Student: What is the target, and where does the binder sit on it?

Tutor: The target is thiol reductase thioredoxin. The site is a mostly helical surface, bordered by strand and loop residues, where hydrophobic side chains lie among charged ones.

Student: Here is the target sequence: MSKFGELIDAKVPVLIDFFTEWNEPSVAMNEVIRDVAAALGDKARVIKIDVEKNRELADALRVKGLPTLMIYKAGQMVWRQSGELDANTLITLVQEQA

And here is the starting design, an 83-residue minibinder: EEEDTEEDQQMAFFRLKPRFQKGEDEKTDEELERERRKLVRATRGYSLSIQEFLLDQLERGARQTGNERYLEFVRKAREELAQ

Modelled complex:
Amino acid sequence: MSKFGELIDAKVPVLIDFFTEWNEPSVAMNEVIRDVAAALGDKARVIKIDVEKNRELADALRVKGLPTLMIYKAGQMVWRQSGELDANTLITLVQEQA
Amino acid sequence: EEEDTEEDQQMAFFRLKPRFQKGEDEKTDEELERERRKLVRATRGYSLSIQEFLLDQLERGARQTGNERYLEFVRKAREELAQ
């Protein structure tokens, strides 16, 4: 739990993908997230969080629809959305936080 | 289908932060106390690690705006949770 606080407290924007392995839209995001991470390199931190392994955190953050994407900057959530999004849109959103 | 409310519901927890950032400080002390008790009740059901994370997030938002009433709100919430 304090680990999540440390993960989002970074010098670069942090993109988080809340997912489950059994949810097809979440699985579809795997390739998108990989492309985003490759494109951004060291300019962003990209994290995937399995909701089934992190139920309490997901509930506390009110993660209800999957996938749910969040962007953090300087330890603060600055954007979130449930549902799929394409790589170019995500890259743009994260870069706007840099 | 009523898809609009899903995103609103997912954001409900963090609405307190936006209210205080640029906010009209229109809430009475009684209204703030009521909101604090609701927050404490909802937060108490989580582990101490999650409680700390949630309150740290609210505190960071309050410090970012310099809102002294919201900082006091968070301080009192921490005190009540420690009981």

How do they meet?

Tutor: Binder F14, in helix 1, lies against target L61 and M77. The binder's loop residues Y46 and S47 meet the target helix bearing E56, D59 and A60. From binder helix 3, I50, F53 and L54 cover a patch including target F4, I8, L57, A60 and L61, while Q57 and R60 reach target G75, Q76 and D9.

Every structure and binding outcome here is a computed prediction, with nothing measured. Each round makes one change to the template, the best binder so far, and is judged against it.

Student: What is the expected effect of Q10E on binding?

Tutor: Essentially none, so the template stays. In binder helix 1, Q10 only grazes target L61, R62, K64 and R80. Glutamate rests against R62 and forms a salt bridge with K64. An acid suits these basic neighbors, but the pairing may only repay the cost of drawing the charges out of water.

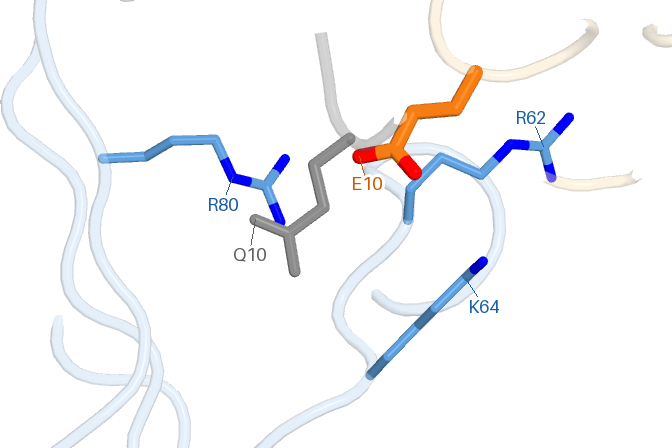
Q10E near target R62, K64 and R80, with the old binder laid onto the new pose, the old side chain gray, the new one orange and target residues blue. Only one of the repeated predictions is pictured each time, with dashes for its possible hydrogen bonds; the text follows the consensus of the predictions, so the two can differ.

Student: Does Q57M improve complementarity at the interface?

Tutor: No, predicted binding is about the same, and Q57 stays. This helix 3 glutamine hydrogen-bonds to the backbone of target G75. Methionine instead lies against target Y72 and makes a backbone hydrogen bond to Q76, while binder Y46 gains a hydrogen bond to target R62. It looks like an even trade.

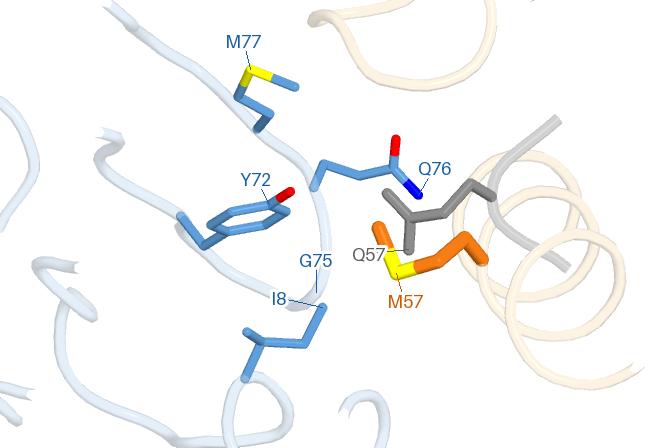
Q57M with target I8, Y72, G75, Q76 and M77.

Student: Does I50R reduce binding to the target?

Tutor: Yes, it is predicted to. Binder I50, early in helix 3, fits against target E56 and L57. The arginine variant cannot be placed reliably, so its contacts are unknown. A long, charged side chain probably suits the surface of L57 less well than a compact hydrophobic one, even with an acid nearby.

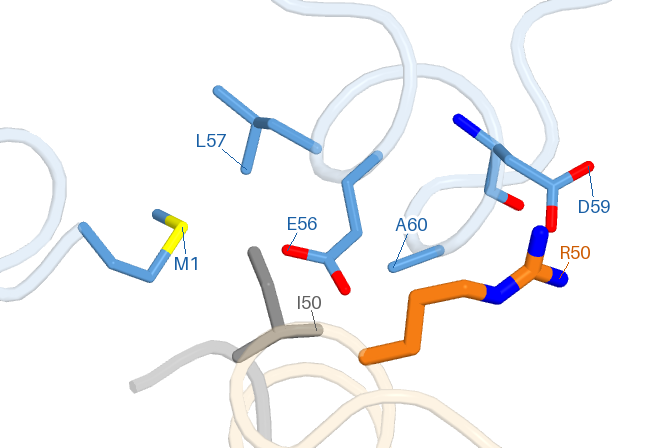
I50R laid onto the template's pose, with target M1, E56, L57, D59 and A60.

Student: How would you tag Y46I: better, worse or tie?

Tutor: Worse, by prediction. From the binder's loop, Y46 lies over target E56 and A60 and hydrogen-bonds to D59. With isoleucine, no dependable binding arrangement emerges. Isoleucine is hydrophobic but has neither the flat ring nor the hydroxyl, and either loss could matter.

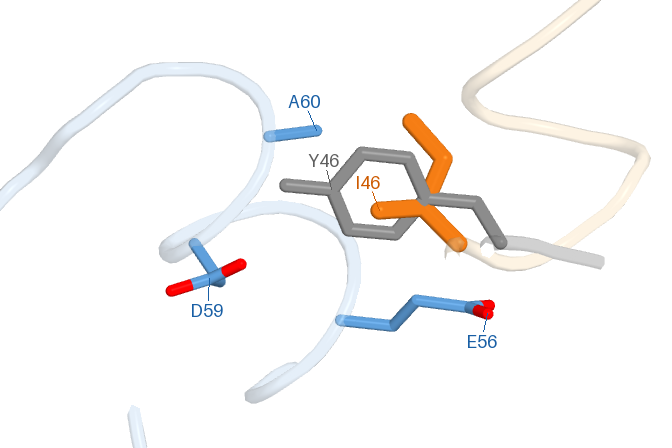
Y46I laid onto the template's pose, beside target E56, D59 and A60.

Student: Does L54N leave binding intact?

Tutor: No, it is expected to impair binding. Binder L54, in helix 3, touches target A60, and the variant's position on the target is uncertain. Alanine's methyl group offers an amide no hydrogen-bond partner. Asparagine also favors helices less than leucine does, so the binder's own structure may suffer.

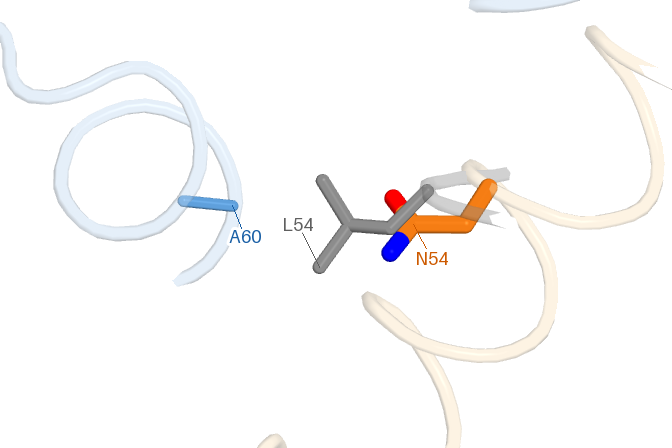
L54N beside target A60.

Student: Does K17L make the binder–target association less stable?

Tutor: No, the modelled association becomes far more stable, and this variant becomes the template. In binder helix 1, K17 only brushes target Q76 and M77, and leucine has no lasting target contact. Elsewhere, target R62 gains a salt bridge with binder E7, a hydrogen bond with Q10 and packing from M11. Binder F53 and L54 lose their contacts with target L61 and A60, respectively.

The benefit therefore seems indirect. Leucine may steady helix 1 or shift how it sits, bringing its earlier turns against target R62.

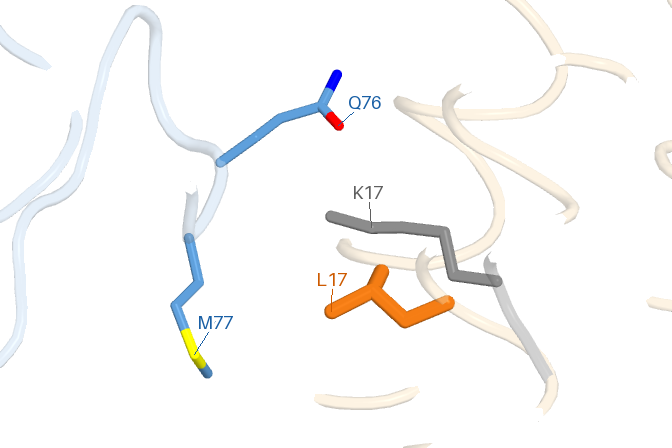
K17L with target Q76 and M77.

Student: What should I expect M11F to do to binding?

Tutor: It is expected to diminish it. Methionine and phenylalanine both lie against target R62 from this helix 1 position, and binder F53 even regains target L61. The contacts don't explain the loss, though a rigid ring may adapt to arginine less easily than flexible methionine.

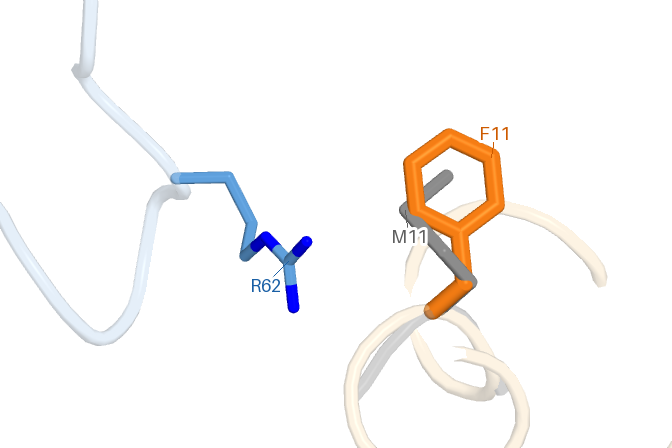
M11F beside target R62.

Student: Does Q10G give a better fit to the target?

Tutor: No, computed binding is about unchanged, and Q10 stays. In this template, binder Q10 both hydrogen-bonds to target R62 and rests against it. Glycine hardly reaches R62, while binder F53 regains target L61. Either that compensates, or the glutamine's contacts contribute little.

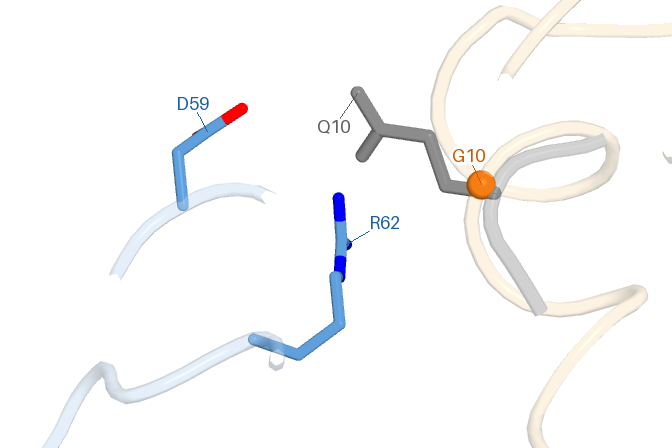
Q10G with target D59 and R62.

Student: Does R60E weaken binding?

Tutor: Yes, predicted binding falls sharply. Binder R60, in helix 3, forms a salt bridge with target D9 and lies along Q76. The glutamate variant has no trustworthy placement. Reversing the charge would put one acid beside another, so repulsion from D9 is a likely cause.

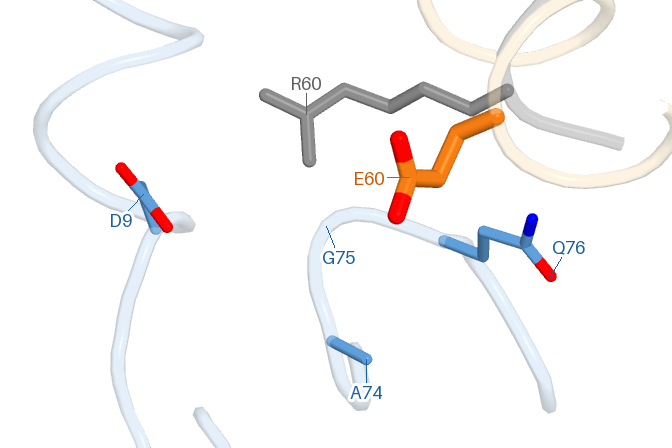
R60E with target D9, A74, G75 and Q76.

Student: Is Y46H better, worse or a tie?

Tutor: Worse in the predictions. The template's Y46 covers target E56, D59 and A60 and hydrogen-bonds to D59. Histidine keeps only the A60 contact, and binder Q21 also loses a hydrogen bond to target Q76. The smaller ring apparently cannot span this stretch of helix as tyrosine does.

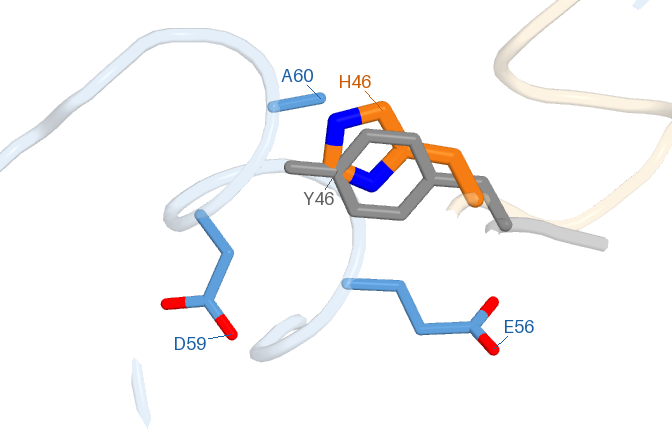
Y46H with target E56, D59 and A60.

Student: Is binding preserved with E52K?

Tutor: No, it is predicted to suffer. Binder E52, in helix 3, only skims target M1, and lysine holds no consistent contact, so the contacts say little. One possibility is that a positive charge is unwelcome near the target's amino terminus and K3.

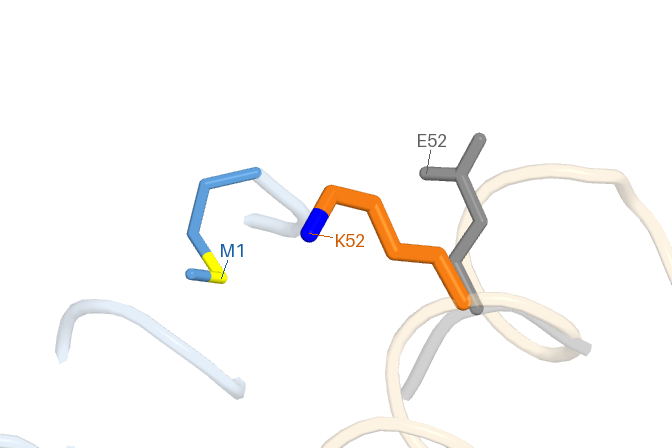
E52K near target M1.

Student: Does S47K destabilize the complex?

Tutor: Yes, the modelled complex is less stable. Binder S47, in the loop, hydrogen-bonds to target E56 through both backbone and side chain. Lysine keeps the backbone bond, but its side chain merely rests against E56, with no salt bridge. Binder Q21 also loses its bond to target Q76. A short, well-placed hydroxyl seems more useful here than an opposite charge.

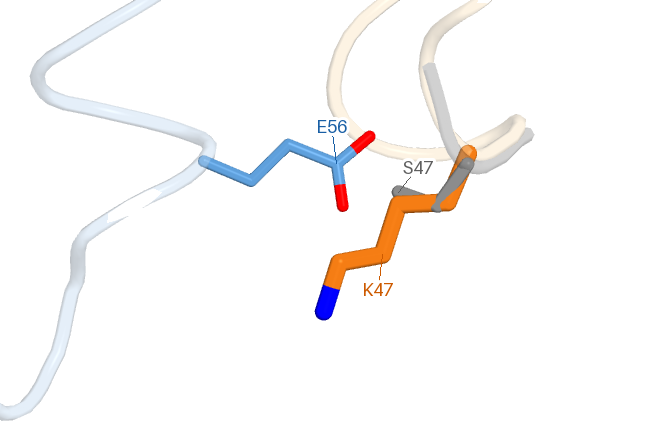
S47K beside target E56.

Student: In brief, what is E52G expected to do?

Tutor: It should have little effect on predicted binding, and E52 stays. Glycine gives up the glutamate's faint touch on target M1. Since the binder can spare this acid, the setback with E52K probably comes from adding lysine rather than removing glutamate.

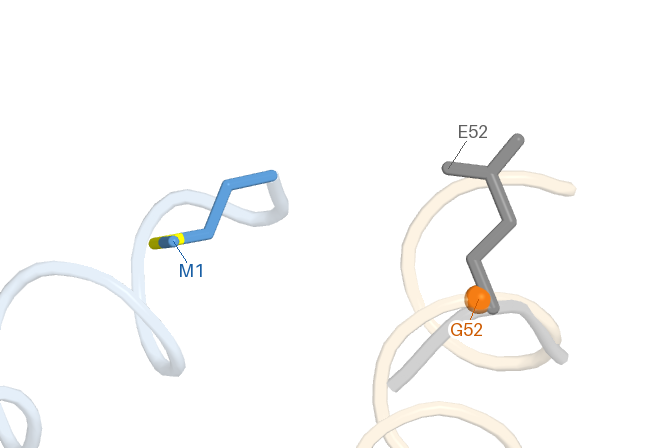
E52G near target M1.

Student: Does G61I make the surfaces more complementary?

Tutor: No, predicted binding worsens. Binder G61, in helix 3, scarcely meets target Q76, whereas isoleucine presses against it. Binder F53 regains target L61, but binder Q21 loses its hydrogen bond to the backbone of target M77. The added bulk may disturb how the binder meets this strand.

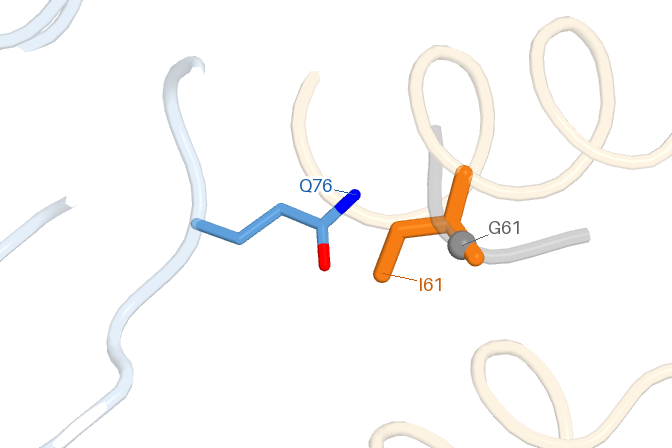
G61I beside target Q76.

Student: Does Y46S reduce binding?

Tutor: Yes, the predicted reduction is large, and the variant has no reliable bound structure. Serine keeps a hydroxyl in the binder's loop, but is probably too short to reach target D59 as tyrosine does. It also has no ring to lay over target E56 and A60.

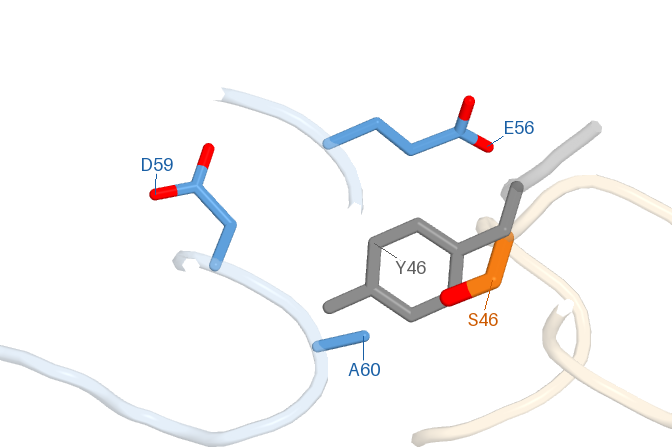
Y46S with target E56, D59 and A60.

Student: Which tag fits Y46E: better, worse or tie?

Tutor: Worse, by a wide predicted margin. How this variant would sit on the target is unresolved. Glutamate removes tyrosine's ring and its hydrogen-bond donor to target D59, and would bring negative charge close to both E56 and D59. Lost packing and repulsion plausibly act together.

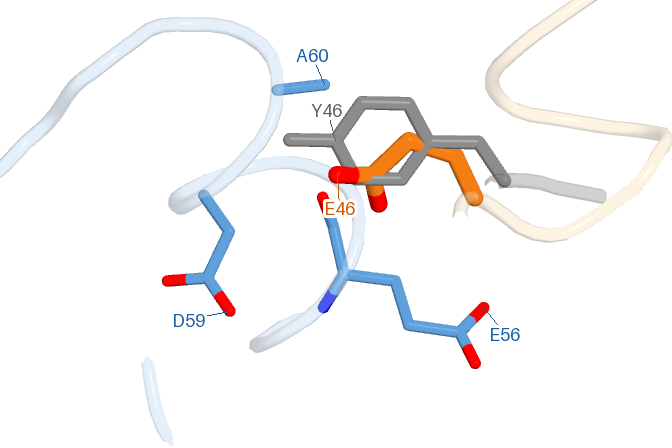
Y46E with target E56, D59 and A60.

Student: Does R60K leave binding intact?

Tutor: Yes, predicted binding is essentially untouched, and the template keeps R60. Lysine still lies along target Q76 but lacks the salt bridge to D9. Meanwhile, binder E52 settles against target M1 and hydrogen-bonds to its backbone. Taken with R60E, this suggests that the salt bridge is dispensable, at least while the charge stays positive.

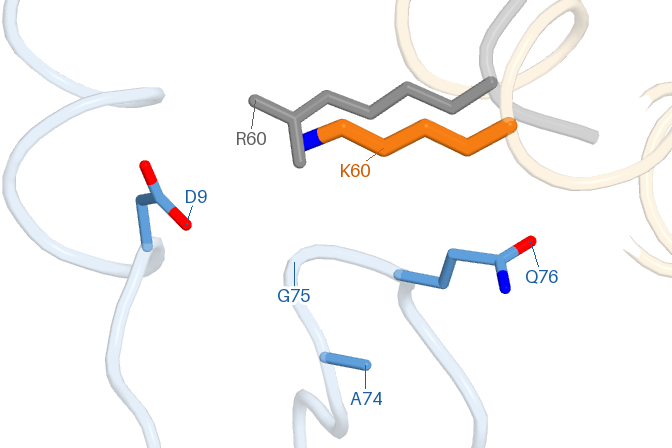
R60K with target D9, A74, G75 and Q76.

Student: Does F14L loosen the association?

Tutor: No, it is predicted to become more stable, and F14L joins K17L in the template. Before the change, binder F14 in helix 1 contacts target L61 and R62. Leucine keeps only R62, but binder F53 regains target L61 and binder L54 regains target A60. The smaller side chain may let helix 3 settle closer. The F53 contact alone is unlikely to explain the gain, since it also returns in variants that tie or do worse.

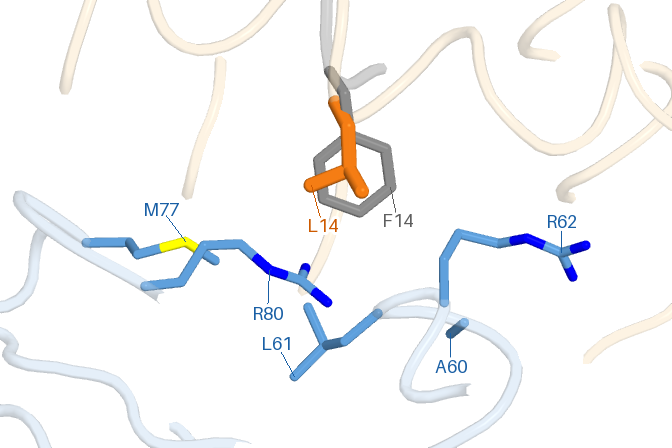
F14L with target A60, L61, R62, M77 and R80.

Student: What effect on binding is expected from S49D?

Tutor: It is expected to enhance binding, and it is carried forward. Binder S49, near the start of helix 3, is only just in reach of target S2 and K3. Aspartate nestles against both and hydrogen-bonds to the backbone of K3, although binder F53 loses a contact with target G5. A carboxylate readily accepts a bond from a backbone NH, and the nearby positive charge may help too.

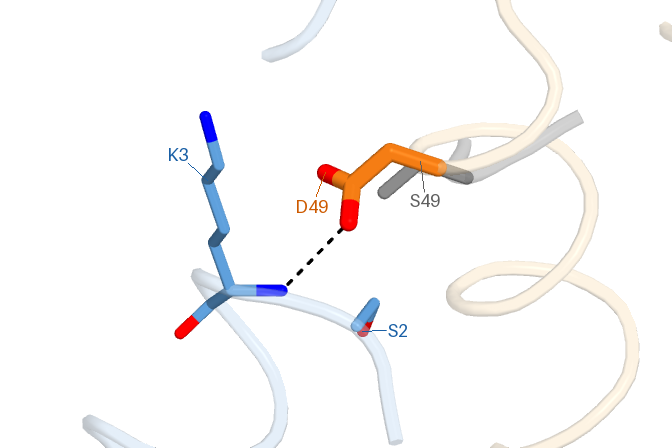
S49D with target S2 and K3.

Student: Which design is best overall?

Tutor: The one carrying F14L, K17L and S49D. It is predicted to bind far better than the start, and its interface is modelled with confidence. Its sequence is: EEEDTEEDQQMAFLRLLPRFQKGEDEKTDEELERERRKLVRATRGYSLDIQEFLLDQLERGARQTGNERYLEFVRKAREELAQ

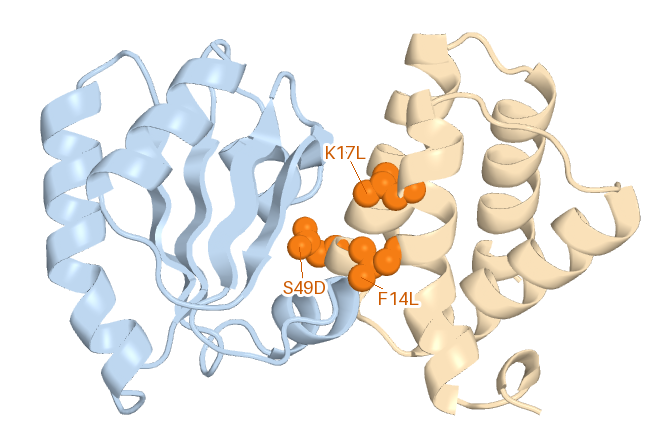
The whole final complex, with the target pale blue, the binder pale orange and the side chains changed by F14L, K17L and S49D as orange spheres.

Student: So what does this target want from a binder?

Tutor: The predictions favor a hydrophobic center, with binder I50, F53 and L54 over target F4, L57, A60 and L61. Arginine at 50 and asparagine at 54 are disfavored, while the case for F53 rests on its contacts alone. Beside that center, the acidic target residues E56 and D59 are best served by binder Y46 and S47. Tyrosine offers both a broad ring and a far-reaching hydroxyl, and it outperforms isoleucine, histidine and especially serine and glutamate.

In binder helix 1, they favor leucine at 14 and 17, apparently for how it positions other residues. Binder Q10, M11 and L14 gather around target R62, and binder Q21 hydrogen-bonds to target Q76 and M77. In helix 3, they favor aspartate at 49 for the backbone of target K3, and arginine or lysine at 60, near target D9 and Q76.

Binder positions 10 and 57 tolerate the replacements tried, and 52 tolerates glycine. The predictions argue against phenylalanine at 11, lysine at 47 or 52, isoleucine in place of G61 and, strongly, glutamate at 60.